# A nanobody against a Sphingomonadaceae acyl-CoA thioesterase

This site on a Sphingomonadaceae acyl-CoA thioesterase mixes two kinds of chemistry. Charged and polar side chains line a helix, while hydrophobic ones cluster beside them on the helix, nearby strands and a loop. A binder has to cover the greasy surface without leaving buried polar groups unpaired.

Target sequence: MTAEFAHFHSFRVRFAEVDAQAVVFNSRYLEYADIVLTEFMRAADVPILGPDSFEMHVVQANVQYRQPLRLDDAVEGWMRIDRIGRSSIAFEVELRPAGTAMASAVIVLHYVHVDLATGKSAEIPPMIRARLESCPAGR

Starting nanobody: EVQLVESGGGLVQPGRSLTLSCAASGSTYTYVIEGWYRQAPGKQRELVAAILGEQTAYADSVKGRFTISRDNAKNSIYLQMNSLRPEDTALYYCARKRVFIGGPRYWGQGTQVTVSS

In silico complex, binder last:
Amino acid sequence: MTAEFAHFHSFRVRFAEVDAQAVVFNSRYLEYADIVLTEFMRAADVPILGPDSFEMHVVQANVQYRQPLRLDDAVEGWMRIDRIGRSSIAFEVELRPAGTAMASAVIVLHYVHVDLATGKSAEIPPMIRARLESCPAGR
Amino acid sequence: EVQLVESGGGLVQPGRSLTLSCAASGSTYTYVIEGWYRQAPGKQRELVAAILGEQTAYADSVKGRFTISRDNAKNSIYLQMNSLRPEDTALYYCARKRVFIGGPRYWGQGTQVTVSS
């Protein structure tokens, strides 16, 4: 069973995000992915701020830069859960020019849930897993 | 490397107010969770307040008394602490982390707040 991409965030590329040629700095792509994931977590009712926040640590990030993003581009952030294991999650984020299904960038992020008390990987709490798996797809 | 410097701690009487400041330097990544934590003697460090963009969260013990805010131009966060109580006595730390992509949370060295008559 393959999860479908859903839309979670829209934004316009801003001046502070581009170089002198008005092209987005490569490091900004991971920040965009963070914002998309944050909106997904809100839609799934997974807390990311405050005492009860769900903690994940990134272990790998892969970015495919297909087309440059430029100042004033209207961009949609689409994502899906690629895989969810016992303690690990892989997300796939697509940054798409508004109104198209063609991704300018594809970002795959691998995370591990960590118990802060032990500093070791830990099983994703059942309630959090249920929320991640049942999120309405954000359409 | 991110450097975090707290200030504004001190000795105050119960019922009074203090404002803590935390200035960050060395980082250009701007989508971060920032927060205040505190550690009283013999206790574990606990979250006091956190901010991400316009969203805030607070520990139950400080809701209505403490307010976290951010000044983007100064790359700084603040903790306004009103109606201080003896149980608010602790070493207060600011912390910063990227939401999901960054590594570990970065910590300041802390500033002492002591509330006693």
């Amino acid at each position: 069973m393959t999860a479908e991409f859903a839309h979670f965030h829209s934004f316009r590329v801003r001046f502070a995000e581009v170089d002198a040629q008005a092209v987005v700095f490569n490091s900004r792509y991971l920040e965009y992915a963070d914002i998309v994931l944050t909106e997904f977590m809100r839609a799934a009712d997974v807390p990311i701020l405050g005492p009860d926040s769900f903690e994940m640590h990134v272990v790998q990030a892969n970015v495919q830069y297909r087309q440059p993003l430029r100042l004033d581009d209207a961009v949609e952030g689409w994502m899906r859960i690629d895989r969810i294991g016992r303690s690990s999650i892989a997300f796939e984020v697509e940054l798409r020019p508004a109104g198209t299904a063609m991704a300018s960038a594809v970002i795959v992020l691998h995370y591990v849930h960590v118990d802060l008390a032990t500093g070791k990987s830990a099983e994703i709490p059942p309630m959090i897993r249920a929320r991640l798996e049942s999120c309405p797809a954000g359409r | 490397e991110v450097q975090l410097v707290e200030s504004g701690g001190g000795l105050v009487q119960p019922g009074r107010s203090l404002t803590l400041s935390c200035a960050a330097s060395g980082s250009t990544y701007t989508y971060v969770i920032e927060g205040w934590y505190r550690q009283a003697p013999g206790k574990q460090r606990e979250l006091v307040a956190a901010i991400l963009g316009e969203q805030t969260a607070y520990a139950d013990s400080v809701k209505g008394r403490f307010t976290i805010s951010r000044d983007n131009a100064k790359n700084s966060i603040y903790l306004q602490m009103n109606s201080l109580r003896p149980e608010d006595t602790a070493l207060y730390y600011c912390a910063r982390k990227r939401v999901f992509i960054g590594g570990p949370r970065y910590w300041g060295q802390g500033t002492q707040v002591t509330v006693s008559s």

Numbering runs sequentially along each chain, not by an antibody scheme. Every structure and binding effect here is computed, not measured.

Initially, CDR1 lies along the target helix from Glu31 to Thr38, CDR2 gathers around the target's loop residue Leu49, and CDR3 sets Phe100 between helix and strands. Each trial modifies the current lead, and mutations carry forward only where stated.

## The interface rim

Trial 1, Tyr29→Arg + Thr56→Asp + Tyr58→Arg + Arg105→Leu, scores about level with the starting design. CDR1 lets go of target Glu31, and the salt bridge to target Glu55 disappears. Binder Tyr31 gains hydrogen bonds to target Glu39 and Arg42, which may compensate.

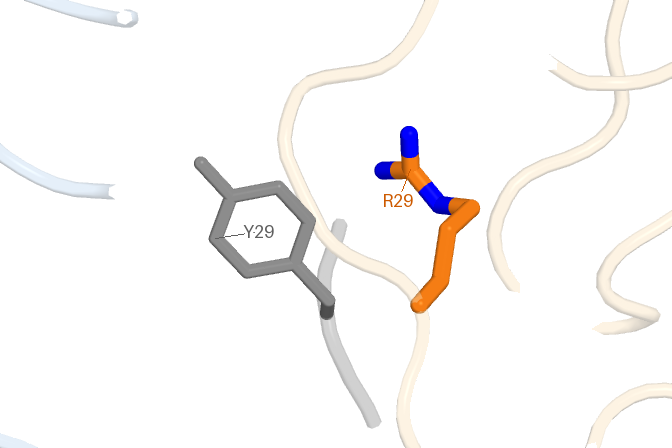
Tyr29→Arg is overlaid with the old side chain gray and the new orange, while target residues, blue in other close-ups, lie too far away to appear. Dashes in these pictures mark polar contacts in a single prediction; the text counts only contacts that most of the models share.

Trial 2, Gly103→Pro, brings a predicted gain and becomes the current lead. Glycine has no stable contact, whereas proline grazes target His57 and Leu116. Target Asp34 trades a backbone hydrogen bond from binder Phe100 for a salt bridge with binder Arg98. Proline may act by restricting CDR3's shape.

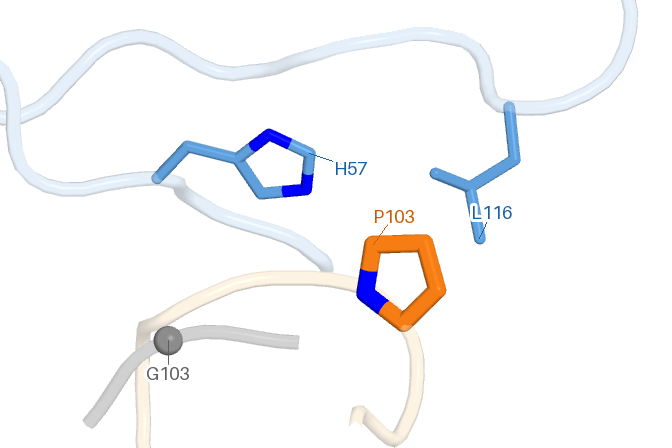
Gly103→Pro is overlaid near target His57 and Leu116.

## CDR2 beside target Arg42

Trial 3, Gly53→Leu, is expected to hurt. Leucine adds only a glancing contact with target Arg42, while binder Thr30 and Tyr31 lose their hydrogen bonds to target Glu31, apparently a poor exchange.

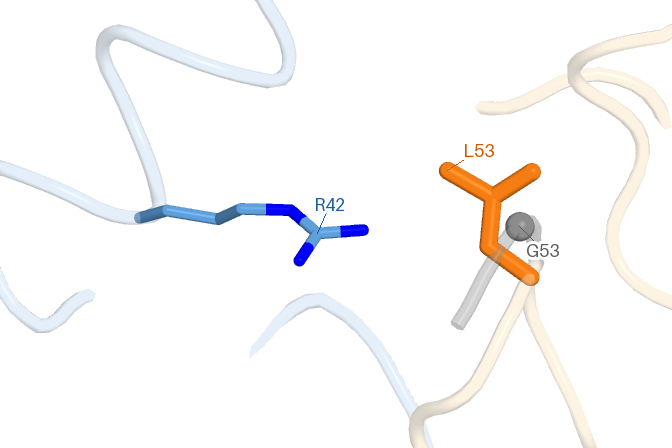
Gly53→Leu is shown beside target Arg42.

Trial 4, Leu52→Phe + Gln55→Tyr + Thr56→Ile + Pro103→Gly, scores far below the current lead. The new phenylalanine reaches target Ile48 and the tyrosine bonds to target Arg42, but CDR1 again loses bonds to target Glu31. Undoing the helpful proline probably contributes.

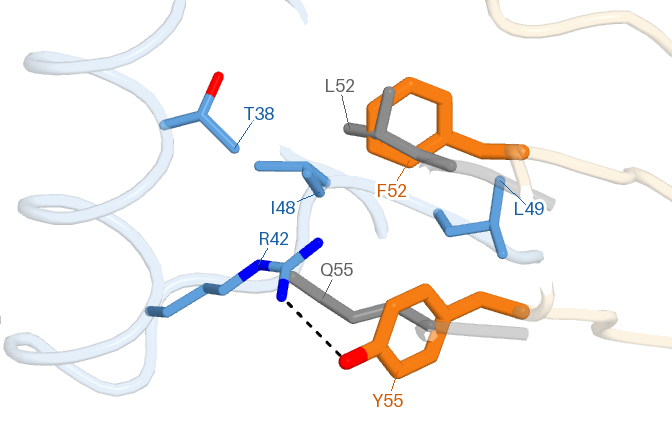
Leu52→Phe + Gln55→Tyr appear with target Thr38, Arg42, Ile48 and Leu49.

## CDR1 and CDR3 along the helix

In trial 5, Thr30→Asp + Gly53→Leu + Arg98→Pro + Ile101→Leu, predicted affinity rises, and all four mutations carry forward. The pose shifts: binder Asp30 pairs with target Arg14, replacing threonine's bonds to target Glu31. Binder Leu101 rests against target Leu30 and Asp34, where isoleucine only skimmed a strand, and Pro98 gives up arginine's salt bridge. Binder Leu53, unfavorable alone, now settles against target Arg42, so its value may depend on context.

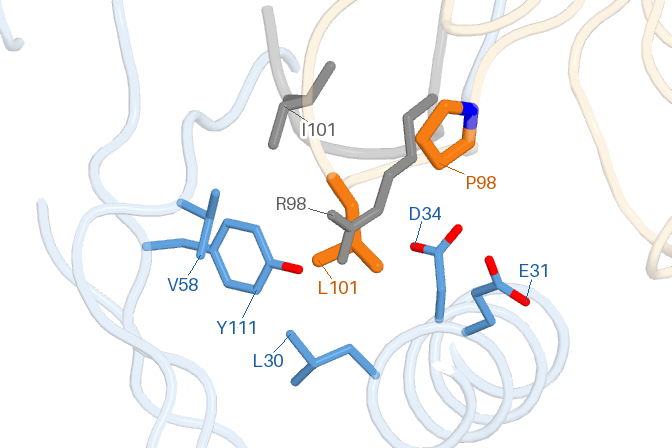
Ile101→Leu + Arg98→Pro appear with target Leu30, Glu31, Asp34, Val58 and Tyr111.

Trial 6, Tyr29→Phe + Ile51→Leu + Glu54→Arg + Phe100→Tyr, gives a predicted loss. Removing the hydroxyl at binder position 29 costs a hydrogen bond to target Asp34, and reversing the charge at 54 breaks a salt bridge with target Arg42. Binder Tyr100 also loses contact with target Ile48 and the backbone bond to target Tyr111. Any of these could matter.

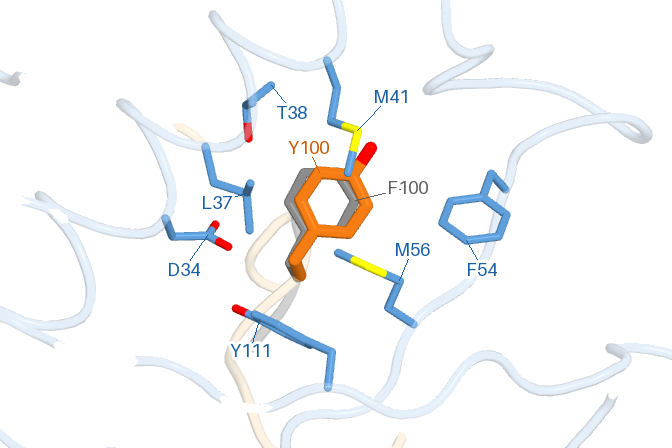
Phe100→Tyr is shown among target Asp34, Leu37, Met41, Met56 and Tyr111.

## Around the target's Ile48–Leu49 loop

With Leu52→Arg in trial 7, predicted affinity falls sharply. Leucine covers target Ile48 and Leu49, whereas arginine moves onto target Thr38, close to Arg42. Lost hydrophobic packing and repulsion between positive charges are the likely causes.

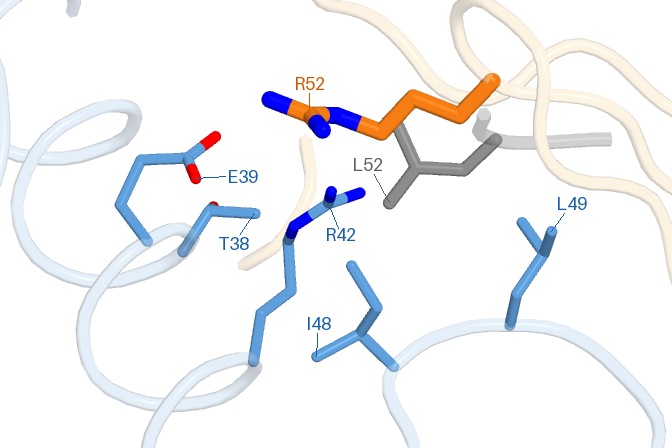
Leu52→Arg is shown with target Thr38, Arg42, Ile48 and Leu49.

Trial 8, Ile33→Leu + Ala57→Arg, produces a large predicted loss. Both original side chains touch target Leu49, and the variant cannot be placed reliably. A long, charged residue may fit poorly where alanine sits, but there are no contacts to confirm this.

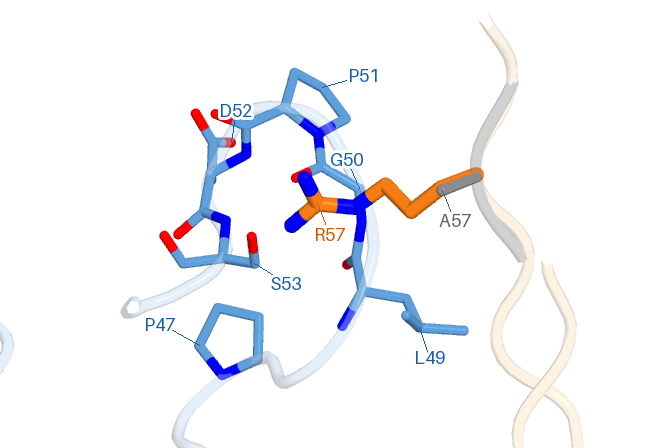
Ala57→Arg is laid onto the earlier pose beside target Pro47 and Leu49 through Ser53.

Trial 9, Gln55→Tyr, scores far below the current lead. Glutamine hydrogen-bonds to the backbone of target Ile48 and Leu49. Tyrosine instead leans on target Arg42, which loses its contact with binder Leu53. The ring seems unable to replace the amide's hold on the loop.

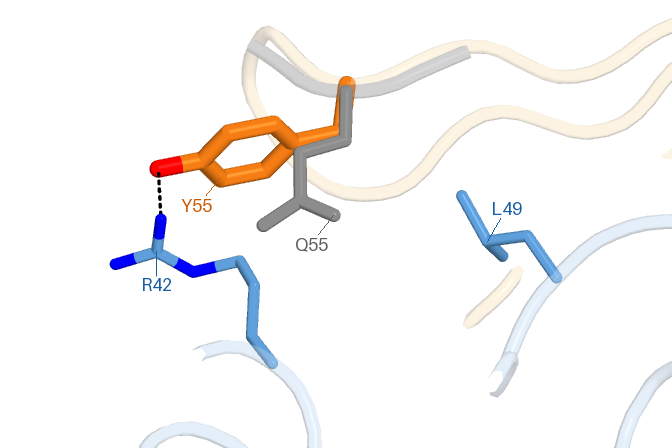
Gln55→Tyr is overlaid near target Arg42 and Leu49.

Trial 10, Tyr29→Phe + Gln55→Glu + Ala57→Ser + Val99→Leu, is expected to hurt badly. The new glutamate forms a salt bridge with target Arg42 but abandons the loop backbone, and binder position 29 loses its bond to target Asp34. The serine and leucine both stay in contact. The added charge pair appears insufficient to cover the losses.

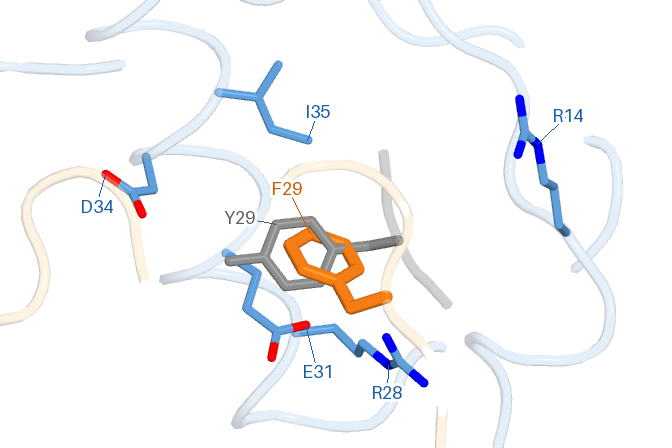
Tyr29→Phe is shown with target Arg14, Arg28, Glu31, Asp34 and Ile35.

## Between helix and loop

In trial 11, Tyr31→Lys + Ala57→Phe, predicted affinity falls steeply. Binder Tyr31 spans target His9, Ile35, Thr38 and Glu39, while binder Ala57 meets target Leu49. No dependable pose emerges for the variant, so crowding by phenylalanine is only a guess.

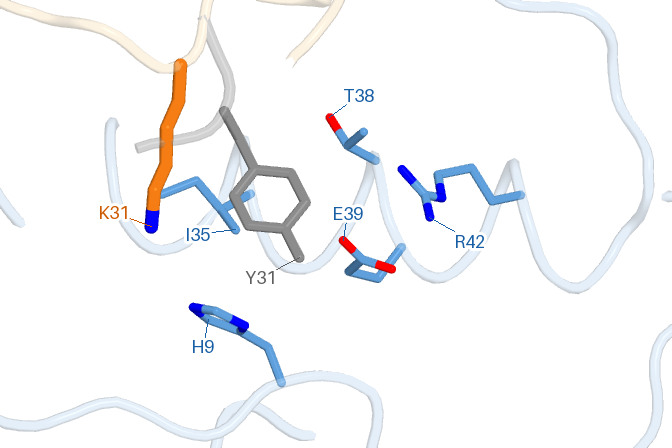
Tyr31→Lys is shown with target His9, Ile35, Thr38, Glu39 and Arg42.

Trial 12, Lys97→Arg + Val99→Pro, scores below the current lead. Arginine gains a salt bridge to target Glu55 that lysine lacks. Proline, however, has no backbone NH, and valine's backbone hydrogen bond to target Asp34 vanishes, plausibly the greater effect.

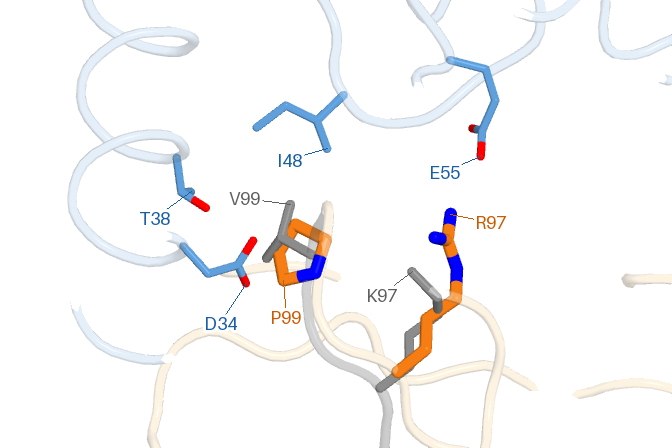
Lys97→Arg + Val99→Pro appear with target Asp34, Thr38, Ile48 and Glu55.

Trial 13, Tyr31→Arg + Ile33→Leu + Ile51→Leu + Phe100→Tyr, brings a large predicted loss. In a shifted pose, the arginine pairs with target Asp34, but binder Tyr100 leaves the hydrophobic pocket and binder Leu33 only brushes the target loop. The lost packing probably outweighs the salt bridge.

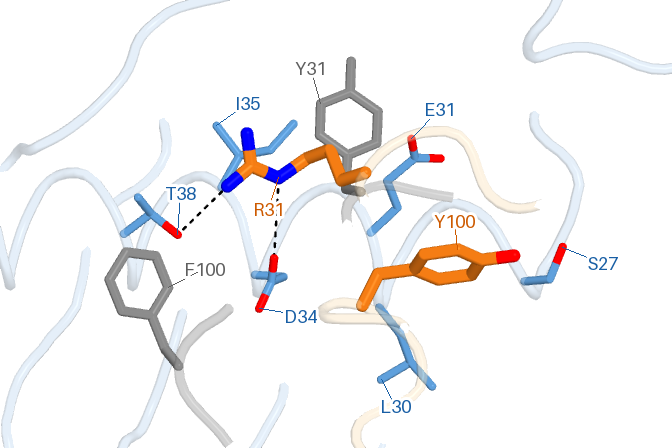
Phe100→Tyr + Tyr31→Arg are overlaid near target Leu30, Glu31, Asp34, Ile35 and Thr38.

Trial 14, Ile33→Phe, is expected to hurt considerably. Either residue contacts target Leu49, but binder Gln55 loses its bond to the target's Ile48 backbone, and binder Glu54 parts from target Arg42. The larger ring may disturb its neighbors' fit.

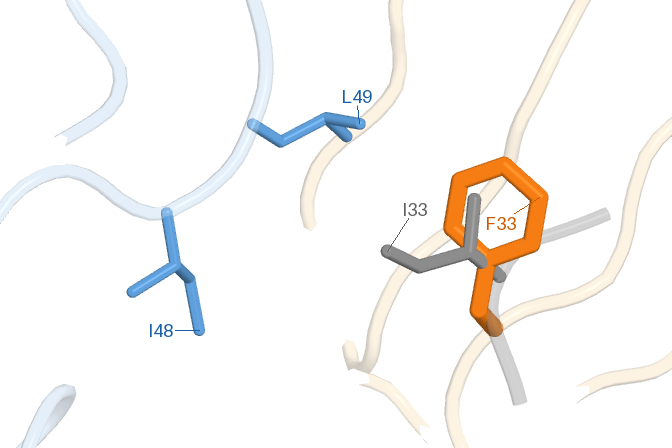
Ile33→Phe is shown beside target Ile48 and Leu49.

For trial 15, Asp30→Gln + Phe100→Val, the predicted loss is large. Valine keeps contact with target Leu37 and Tyr111 but misses Thr38, Met41, Ile48 and Met56, suggesting an underfilled pocket. The salt bridge to target Arg14 also goes and the pose shifts, so the blame cannot be assigned to one mutation.

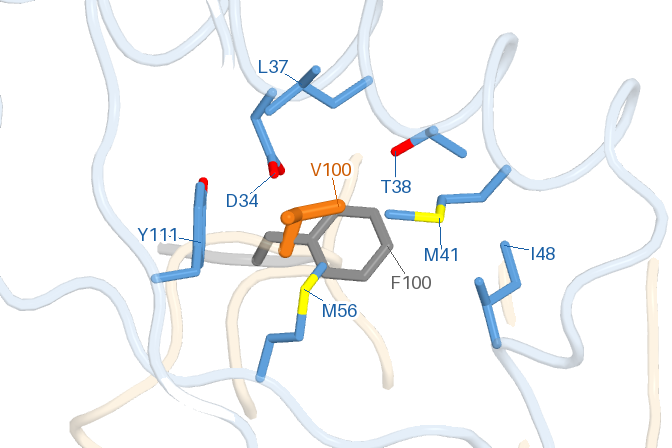
Phe100→Val is shown among target Leu37, Thr38, Met41, Ile48, Met56 and Tyr111.

Trial 16, Gln55→Tyr + Ala57→Trp, scores far below the current lead. Tryptophan lies on target Gly50 and Pro51 instead of Leu49, and glutamine's bonds to the loop backbone are again missing. The tyrosine is damaging alone, and the extra ring does not rescue it.

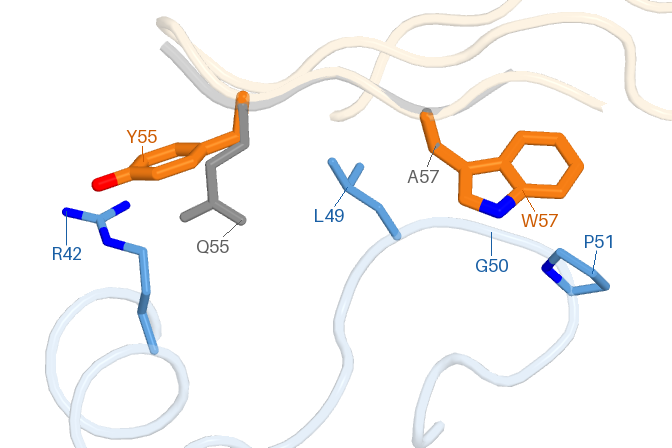
Gln55→Tyr + Ala57→Trp are overlaid near target Arg42, Leu49, Gly50 and Pro51.

## Around target Asp34 and Thr38

Trial 17, Tyr31→Asn + Leu52→Phe, scores above the current lead and replaces it. Asparagine exchanges tyrosine's bond to target Glu39 for bonds to Asp34 and Thr38. Phenylalanine keeps target Ile48 and Leu49 covered and adds Thr38. Binder Thr28 also gains bonds to target Arg28, although the salt bridge to target Arg42 is lost. Either mutation may be responsible, and Phe52 also appears in trial 4's losing combination.

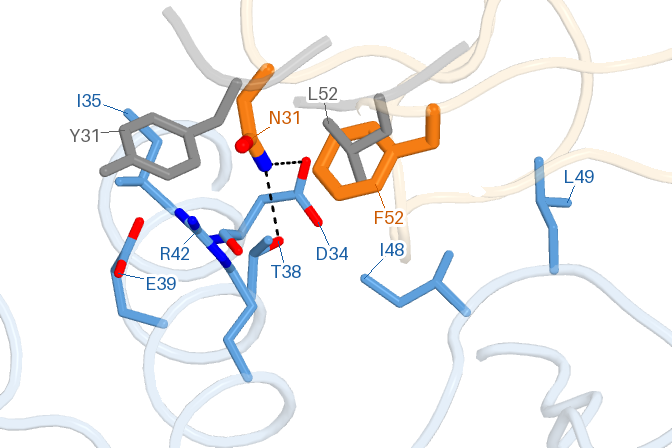
Tyr31→Asn + Leu52→Phe appear with target Asp34, Thr38, Glu39, Ile48 and Leu49.

In trial 18, Ile51→Lys + Pro98→Lys + Phe100→Asn + Leu101→Val, predicted affinity falls sharply. Binder Lys98 pairs with target Asp34, but the pose shifts and binder positions 100 and 101 leave the helix for backbone bonds with target Glu55 and Val58. Binder Thr28 loses its hold as well. Removing the aromatic anchor is a likely contributor.

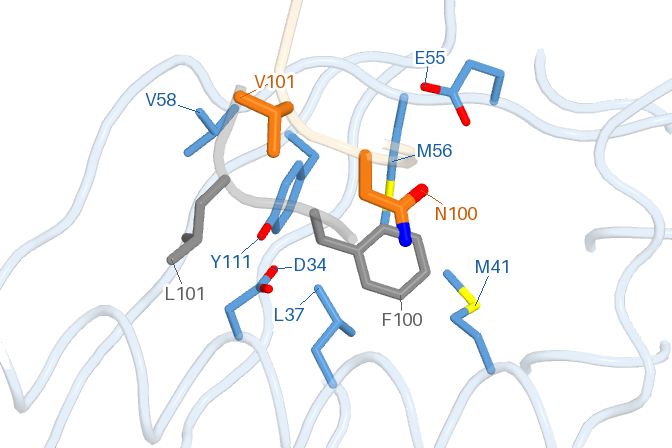
Phe100→Asn + Leu101→Val appear with target Asp34, Glu55, Met56, Val58 and Tyr111.

## The whole interface

The best design comes from trial 17 and scores far above the start, with a confidently predicted interface. It carries Thr30→Asp + Tyr31→Asn + Leu52→Phe + Gly53→Leu + Arg98→Pro + Ile101→Leu + Gly103→Pro.

Final nanobody: EVQLVESGGGLVQPGRSLTLSCAASGSTYDNVIEGWYRQAPGKQRELVAAIFLEQTAYADSVKGRFTISRDNAKNSIYLQMNSLRPEDTALYYCARKPVFLGPPRYWGQGTQVTVSS

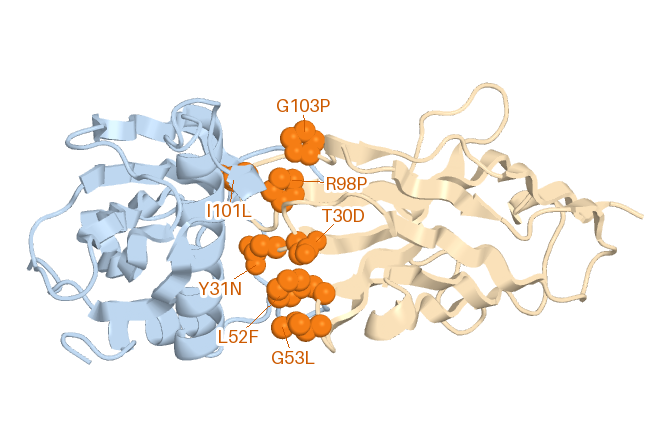
The final complex shows the target pale blue, the binder pale orange and the mutated side chains as orange spheres.

In CDR3, the predictions favor Phe100 in the pocket formed by target Leu37, Thr38, Met41, Ile48, Met56 and Tyr111. Every variant with tyrosine, valine or asparagine there loses, though each carries other mutations. They also favor a backbone NH at binder position 99 for target Asp34, leucine at 101, and proline at 103, the only mutation to give a gain alone.

At the target's Ile48–Leu49 loop, the preferred binder has isoleucine at 33, a hydrophobic residue at 52 and glutamine at 55 to bond with the backbone. Alanine is safest at 57, although its replacements are tested only in combination. Phe33, Arg52 and Tyr55 are each expected to hurt badly on their own.

Along the helix, the predictions favor neutral hydrogen-bonding side chains in CDR1: Thr28, Tyr29 and Asn31. Across the site, they argue against gaining a salt bridge at the cost of hydrophobic packing or backbone hydrogen bonds.